Engineer: The target is a bacterial (S)-2-haloacid dehalogenase: MPQRVIVFDVNETLLDLGGLDQPFQEVFGDTQAKSQWFAQLLNLALTVTIVEDYRDFSALGRTALELVAARHGLRLAEGQIKRILEQMQHLSPHADARPSLERLQAAGFRLAALTNSIPVVAQAQLHNAGLAPFFEAILSVDETRRFKPAPEPYRMAAQRLQVNTSDLRMVAVHDWDVIGAMAAGCQGAFVARGGIAFNALAPQPDVFETTLEAIAETIVRVDG

The starting nanobody, numbered sequentially along its chain, is: QVQLQESGGGLVQAGGSLRLTCALSERISDTYSMGWFRQPPGKEREFVASLFWGLGISHYTDSVKGRFTISRDNAENTLYLQMNSLKTEDTAVYYCAASPVWIVKGARLFDYWGQGTQVTVSS

Folding the sequences together gives this model.
Amino acid sequence: MPQRVIVFDVNETLLDLGGLDQPFQEVFGDTQAKSQWFAQLLNLALTVTIVEDYRDFSALGRTALELVAARHGLRLAEGQIKRILEQMQHLSPHADARPSLERLQAAGFRLAALTNSIPVVAQAQLHNAGLAPFFEAILSVDETRRFKPAPEPYRMAAQRLQVNTSDLRMVAVHDWDVIGAMAAGCQGAFVARGGIAFNALAPQPDVFETTLEAIAETIVRVDG
Amino acid sequence: QVQLQESGGGLVQAGGSLRLTCALSERISDTYSMGWFRQPPGKEREFVASLFWGLGISHYTDSVKGRFTISRDNAENTLYLQMNSLKTEDTAVYYCAASPVWIVKGARLFDYWGQGTQVTVSS
């Protein structure tokens, strides 16, 4: 029996944020605004976690859109904001997501998701992408009122999955997520999509590949 | 804490239908998952269907997909399992389960359980 529960990050790890390119082009005239928006959103999430003034990820997503719009000299209509945020529920999975989850499931691994998104968004995202049936649980940081990479989300995941943090392996394209999980006592797996780098100053995960398929193959060897 | 009571089980001929009901003792939040599990004679408890209370999104085990429908009624505070085109292999004790978090499947992850209701499908 595999000893680890494999926990997946959702946005950009399983789901392709390229589906937001069109609405950002329509509203901002610039698809670079998408990257600015997501970076701003993560910064707000860290800020509210540090100062202990929690707002959920959807509320922060709206605020981040307003901040980025202001930097572009724009004021967004309510319908434009809602259209962008609703598209988050309809992102396509990366092509390697399903085959990778199938491989891990066939090897007998327990699978779960852990996301900064609020529960209703995470549930809709994985359902609409056809990935929800692979997971025994879809977990959100919302119940902890702290965002990744704070330790509380990872400890909550271990508790809900009825294991120790050392029994979890966190799979993500975001080095800060892998770093946070490992700092909380989990094992890490970094998906270096397109050759992205991992923070050289942090402890390195023992599973480190460029695709989810390679990540899944390595997990079967290391944790199987 | 929510308490769960199943009803609607019984003896039915193959090809027939039954509707199981799970009465919840109190209203639950939208974050709850509800599930139906079954224990066939001499076998371990297995997943049948689950539903996310808030969104109403449902999941089914392959062997019941297209024949069984999980649903809920917020006003009646009730979970249902409509079972159509019943087969003898559907014979089992059926259990309703609940968790305050979003569980797709996995019996051990559900916190609250009913006492079960027997379904017997004769050939």
């Amino acid at each position: 029996m595999p000893q680890r529960v494999i926990v997946f990050d959702v946005n950009e790890t399983l789901l392709d944020l390229g589906g937001l390119d069109q609405p950002f082009q329509e509203v901002f005239g610039d698809t670079q605004a998408k990257s600015q928006w997501f970076a701003q959103l993560l910064n707000l999430a860290l800020t509210v976690t540090i100062v202990e003034d929690y707002r959920d990820f959807s509320a922060l997503g709206r605020t981040a859109l307003e901040l980025v719009a202001a930097r572009h000299g724009l004021r967004l209509a309510e319908g434009q904001i809602k259209r962008i945020l609703e598209q988050m529920q309809h992102l396509s999975p990366h092509a390697d997501a399903r085959p990778s989850l199938e491989r891990l499931q066939a090897a007998g691994f327990r699978l779960a998701a852990l996301t900064n998104s609020i529960p209703v968004v995470a549930q809709a995202q994985l359902h609409n992408a056809g990935l929800a049936p692979f997971f025994e649980a879809i977990l959100s940081v919302d119940e902890t009122r702290r965002f990744k990479p704070a330790p509380e989300p990872y400890r909550m995941a271990a508790q809900r999955l009825q294991v120790n943090t050392s029994d979890l392996r966190m799979v993500a394209v975001h080095d800060w997520d892998v770093i946070g999980a490992m700092a909380a006592g989990c094992q890490g797996a970094f998906v270096a999509r397109g050759g992205i780098a991992f923070n050289a100053l942090a402890p390195q995960p023992d599973v480190f590949e460029t695709t989810l398929e390679a990540i899944a193959e390595t997990i079967v060897r290391v944790d199987g | 804490q929510v308490q769960l009571q199943e009803s609607g089980g019984g003896l039915v001929q193959a090809g027939g239908s039954l509707r199981l009901t799970c009465a919840l003792s109190e209203r639950i939040s939208d974050t709850y998952s509800m599930g139906w599990f079954r224990q066939p004679p001499g076998k371990e408890r297995e997943f049948v269907a689950s539903l996310f209370w808030g969104l109403g999104i449902s999941h089914y085990t392959d062997s019941v997909k297209g024949r069984f429908t999980i649903s809920r009624d917020n006003a009646e505070n009730t979970l249902y399992l409509q079972m159509n085109s019943l087969k003898t292999e559907d014979t089992a004790v059926y259990y309703c389960a609940a968790s305050p978090v979003w569980i797709v499947k996995g019996a051990r992850l559900f916190d609250y359980w009913g006492q079960g209701t027997q379904v017997t499908v004769s050939s």

Analyst: Every structure and change in binding described here is computed rather than measured.

Engineer: Imagine a binder that differs from the start only by p.Trp102Tyr, in CDR3. How does its affinity compare?

Analyst: Predicted affinity is higher, making this the best design so far. Tryptophan rests against target Pro119, Val120 and Gln123. Tyrosine leaves Pro119 and Val120, keeps Gln123 and settles against target Ile138, preserving their backbone hydrogen bond. A smaller side chain may fit better beside that strand.

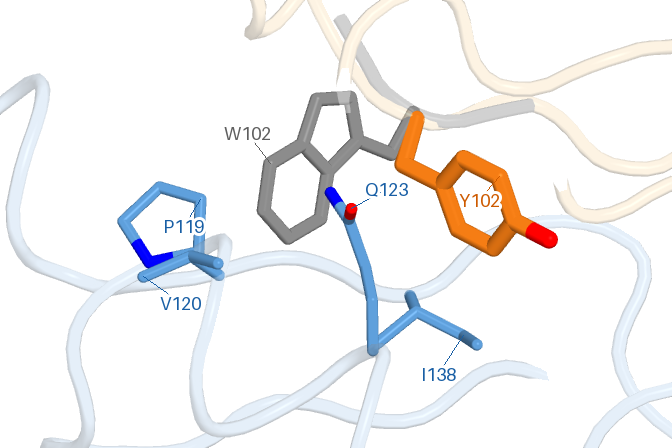
The p.Trp102Tyr substitution, with the old side chain gray, the new one orange, and target Pro119, Val120, Gln123 and Ile138 blue. Each close-up shows one of several predicted models, with close polar atoms joined by dashes; the discussion ignores those that don't recur across predictions.

Engineer: Does adding p.Phe52Leu, in CDR2, strengthen, weaken or preserve binding?

Analyst: It weakens it, by this prediction, so Phe52 stays. Both side chains touch target Gln123, and the contacts don't explain the loss.

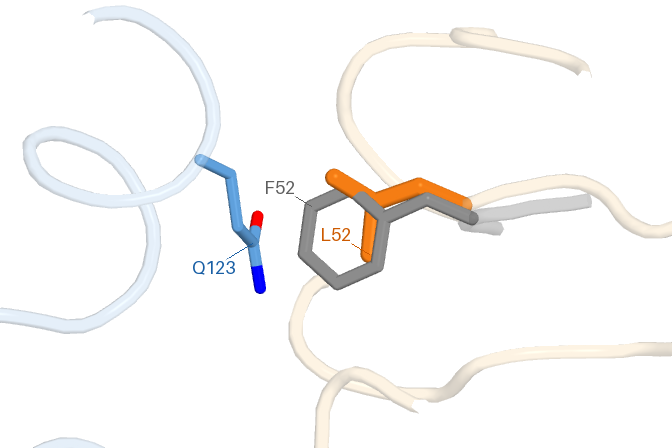
The p.Phe52Leu substitution beside target Gln123.

Engineer: Does p.Arg108His, in CDR3, make it bind better?

Analyst: No, predicted binding stays about the same, and Arg108 remains. Histidine removes a positive charge near target Arg110, hydrogen-bonds to that residue and target Glu136, and keeps the backbone bond to target Gln162. The chemistry looks attractive but brings no evident net gain.

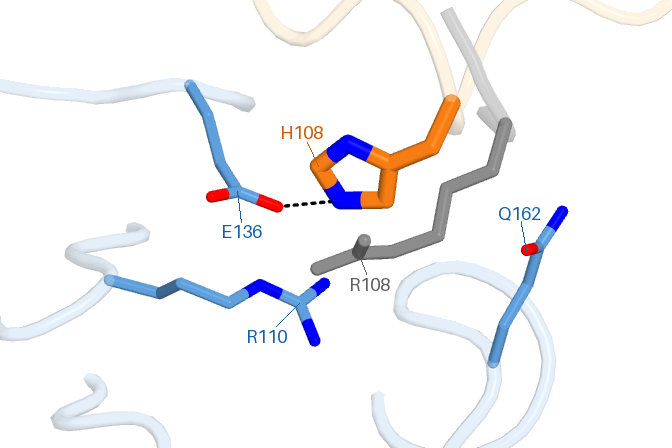
The p.Arg108His substitution with target Arg110, Glu136 and Gln162.

Engineer: Does p.Val104Glu, in CDR3, hurt binding?

Analyst: Yes, predicted binding suffers greatly, so it is dropped. Valine lies against target Phe135 and Glu136, pairing backbones with the latter. The glutamate variant has no reliable modelled placement. Plausibly, a carboxylate is unwelcome beside a hydrophobic residue and another acid.

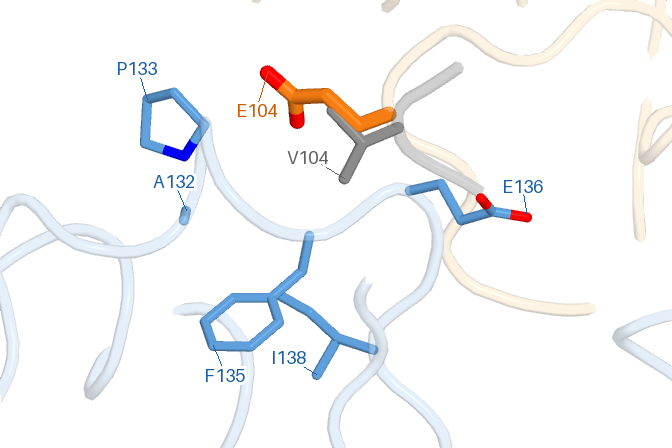
The p.Val104Glu substitution with target Ala132, Pro133, Phe135, Glu136 and Ile138.

Engineer: Is p.Leu109Tyr, further along CDR3, bad news for binding?

Analyst: Yes, very bad news in the prediction, and Leu109 stays. Leucine nestles against target Glu136 and Leu161. With tyrosine the complex cannot be modelled confidently, so crowding by the larger ring is only a guess.

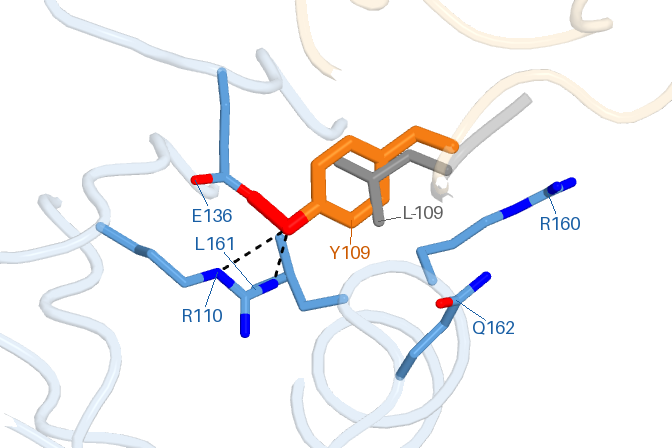
The p.Leu109Tyr substitution with target Arg110, Glu136, Arg160, Leu161 and Gln162.

Engineer: Does p.Ile103Trp, also in CDR3, make this a weaker binder?

Analyst: Yes, it is predicted to be weaker and is not kept. Isoleucine touches target Ala137. Tryptophan also reaches target Leu139 and Arg160, while binder Phe52 picks up target Val120. The added contacts don't explain the decline, but they show that touching more of the target need not help.

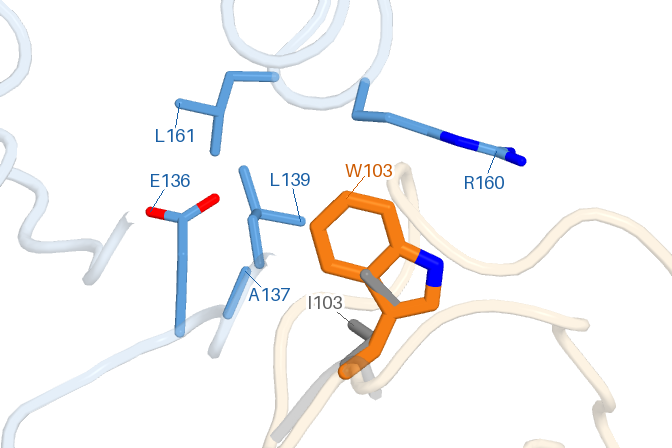
The p.Ile103Trp substitution with target Ala137, Leu139 and Arg160.

Engineer: Suppose the only difference from the best design so far is p.Val104Ile. How does affinity compare?

Analyst: Modelled affinity is higher, and Ile104 is carried forward with Tyr102. It keeps valine's contacts with target Phe135 and Glu136, including the backbone bond, and extends to target Ala132 and Ile138. The extra carbon probably fills this largely nonpolar patch better while preserving valine's branching near the backbone.

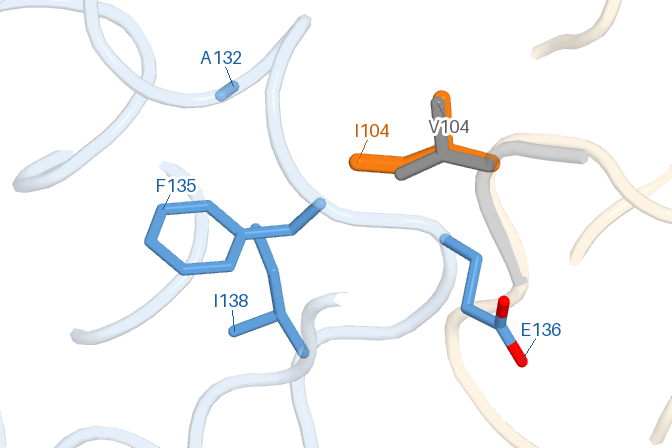
The p.Val104Ile substitution with target Ala132, Phe135, Glu136 and Ile138.

Engineer: What is your estimate for p.Leu109Lys: does it strengthen, weaken or preserve binding?

Analyst: It sharply weakens predicted binding and is discarded. Leucine here contacts target Glu136, Leu161 and Gln162, whereas lysine yields no trustworthy arrangement, despite the nearby acid. Taken with the tyrosine trial, this suggests the site prefers a moderately sized, nonpolar side chain.

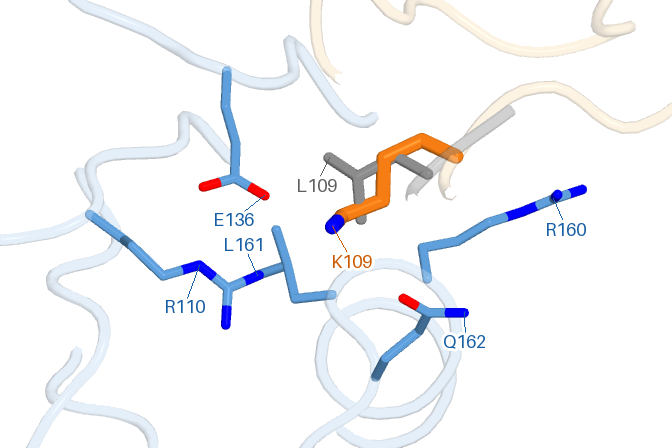
The p.Leu109Lys substitution with target Glu136, Leu161 and Gln162.

Engineer: Does p.Ile57Tyr, in CDR2, improve binding?

Analyst: No, computed binding is about the same, so Ile57 stays. Isoleucine leans on target His127, and tyrosine additionally covers Gln123 and Ala124 in that helical stretch. There seems to be room for a ring, but little reward for it.

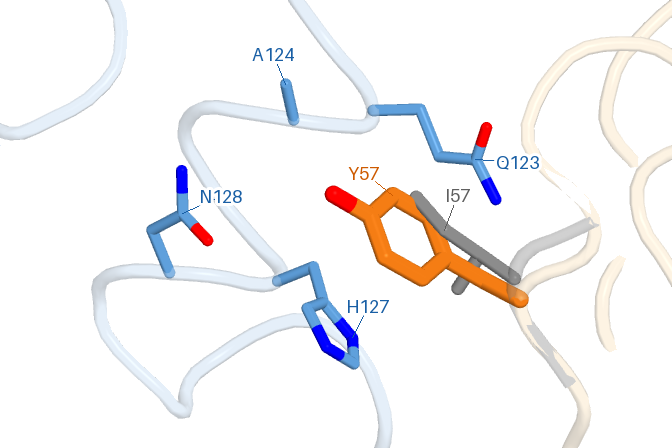
The p.Ile57Tyr substitution with target Gln123, Ala124, His127 and Asn128.

Engineer: Before I consider ordering p.Ile103Leu, does it hurt binding?

Analyst: Yes, binding is expected to suffer, and Ile103 remains. Isoleucine only grazes target Glu136 and Ala137, while leucine sits against Ala137, so the contacts offer no clear cause. Since tryptophan also loses, isoleucine's beta branching may help hold the backbone extended between binder positions 102 and 104, which pair with the target's backbone.

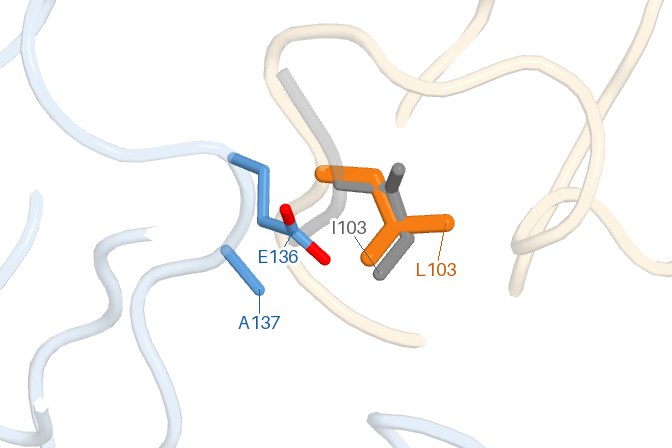
The p.Ile103Leu substitution with target Glu136 and Ala137.

Engineer: Would p.Tyr102Asn be bad news for binding?

Analyst: No, it's very good news: predicted binding improves greatly, and Asn102 joins Ile104 in the best design so far. Where tyrosine simply rests against target Gln123, asparagine hydrogen-bonds to it, retaining both the contact and the backbone bond with target Ile138. Binder Phe52 also gains target Pro119 and Val120. The progression from tryptophan to tyrosine to asparagine suggests that less bulk lets the surfaces settle together, with a small amide suiting the glutamine.

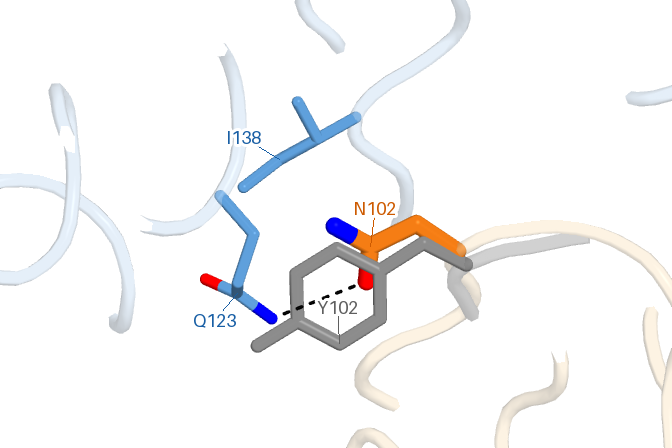
The p.Tyr102Asn substitution with target Gln123 and Ile138.

Engineer: Is the binder weaker with p.Arg108Gly?

Analyst: Not weaker, just about equivalent in the prediction, so Arg108 is retained. Glycine removes the charge near target Arg110 and keeps the backbone bond to target Gln162, which binder Leu109 now touches. The side chain at 108 appears dispensable.

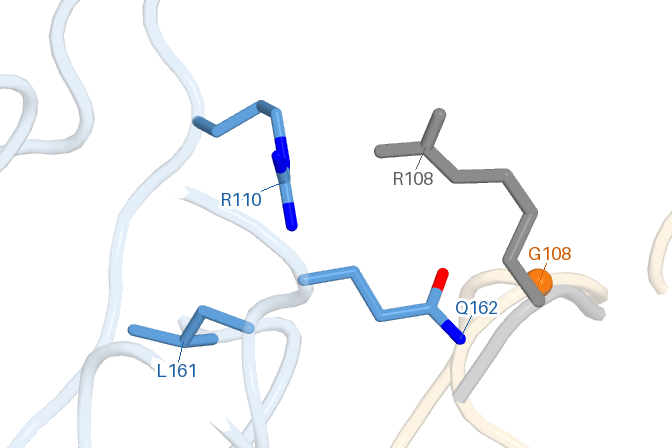
The p.Arg108Gly substitution with target Arg110, Leu161 and Gln162.

Engineer: Picture the best design so far with only p.Phe52Ser added. How does its affinity compare?

Analyst: Predicted affinity is comparable, and Phe52 stays. The ring covers target Pro119, Val120 and Gln123, while serine merely brushes Gln123. Binder Ile57 loses that glutamine, binder Asn102 trades its hydrogen bond to it for simple contact, and binder Leu109 gains target Gln162. So Asn102's side-chain bond may not be essential. The contacts don't explain why serine is tolerated when leucine is not, though the leucine trial has different residues at binder positions 102 and 104.

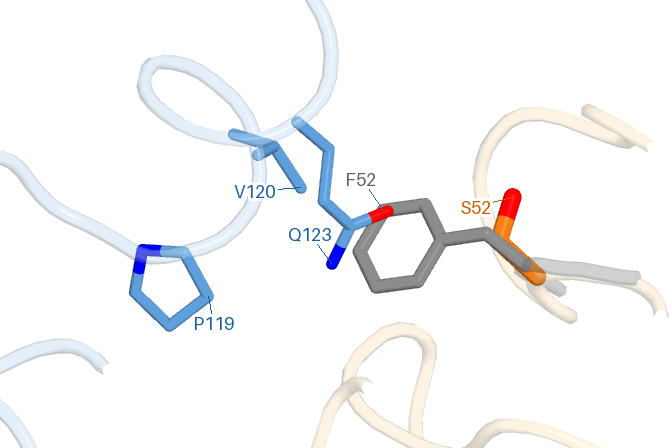
The p.Phe52Ser substitution with target Pro119, Val120 and Gln123.

Engineer: Would you expect p.Arg108Lys to strengthen, weaken or preserve binding?

Analyst: It preserves it, by this prediction, and is not adopted. Lysine is still positive but lacks arginine's close approach to target Arg110. The backbone bond to target Gln162 persists, as with histidine and glycine, which may be why they all fare alike.

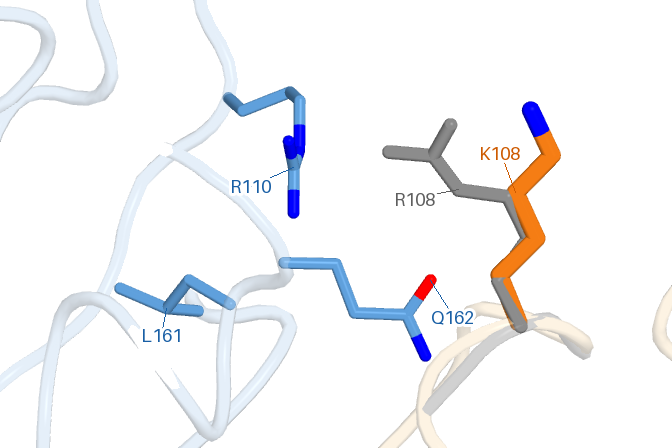
The p.Arg108Lys substitution with target Arg110, Leu161 and Gln162.

Engineer: Does p.Leu55Phe, in CDR2, make it bind better?

Analyst: No, it is predicted to bind worse, so Leu55 stays. Leucine fits against target Val120, Gln123 and Ala124. Phenylalanine keeps only Val120, and binder Phe52 loses target Pro119. The rigid ring probably follows this helical surface less well and disturbs its neighbor.

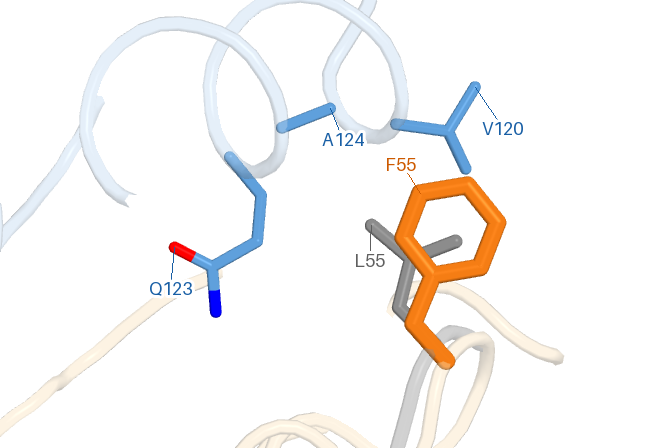
The p.Leu55Phe substitution with target Val120, Gln123 and Ala124.

Engineer: Which design is best overall?

Analyst: The one carrying p.Trp102Asn/p.Val104Ile, which has a confidently modelled interface and is predicted to bind far better than the start: QVQLQESGGGLVQAGGSLRLTCALSERISDTYSMGWFRQPPGKEREFVASLFWGLGISHYTDSVKGRFTISRDNAENTLYLQMNSLKTEDTAVYYCAASPVNIIKGARLFDYWGQGTQVTVSS

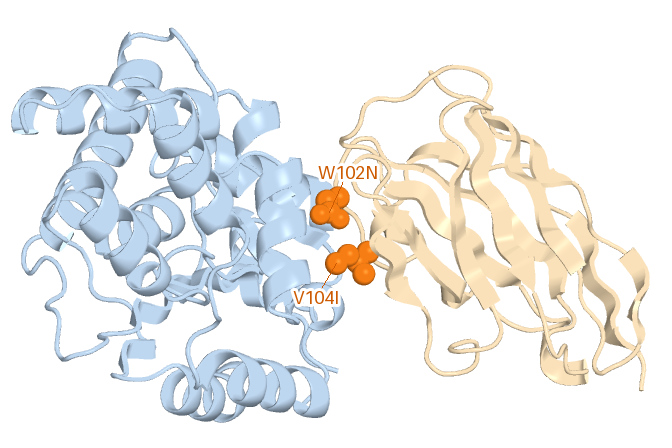
The whole final complex, with the target pale blue, the binder pale orange and the p.Trp102Asn/p.Val104Ile side chains as orange spheres.

Engineer: What does this target want from a binder?

Analyst: The predictions favor a CDR3 whose backbone pairs with target Glu136 and Ile138. On the binder, they favor a small polar asparagine at 102 facing target Gln123, isoleucine at 103, a hydrophobic isoleucine at 104 beside target Phe135, and leucine at 109 against target Leu161. Binder Lys105 adds hydrogen bonds and binder Asp111 forms a salt bridge with target Arg160, though neither is tested by substitution.

In CDR2, the predictions favor leucine at 55 against the target's helix. Binder position 57 accepts isoleucine or tyrosine, and 52 accepts phenylalanine or serine. Back in CDR3, position 108 bonds through its backbone and tolerates varied side chains.

The predictions argue most strongly against glutamate at 104 and lysine or tyrosine at 109. They also disfavor large rings at 102, tryptophan or leucine at 103, phenylalanine at 55 and leucine at 52.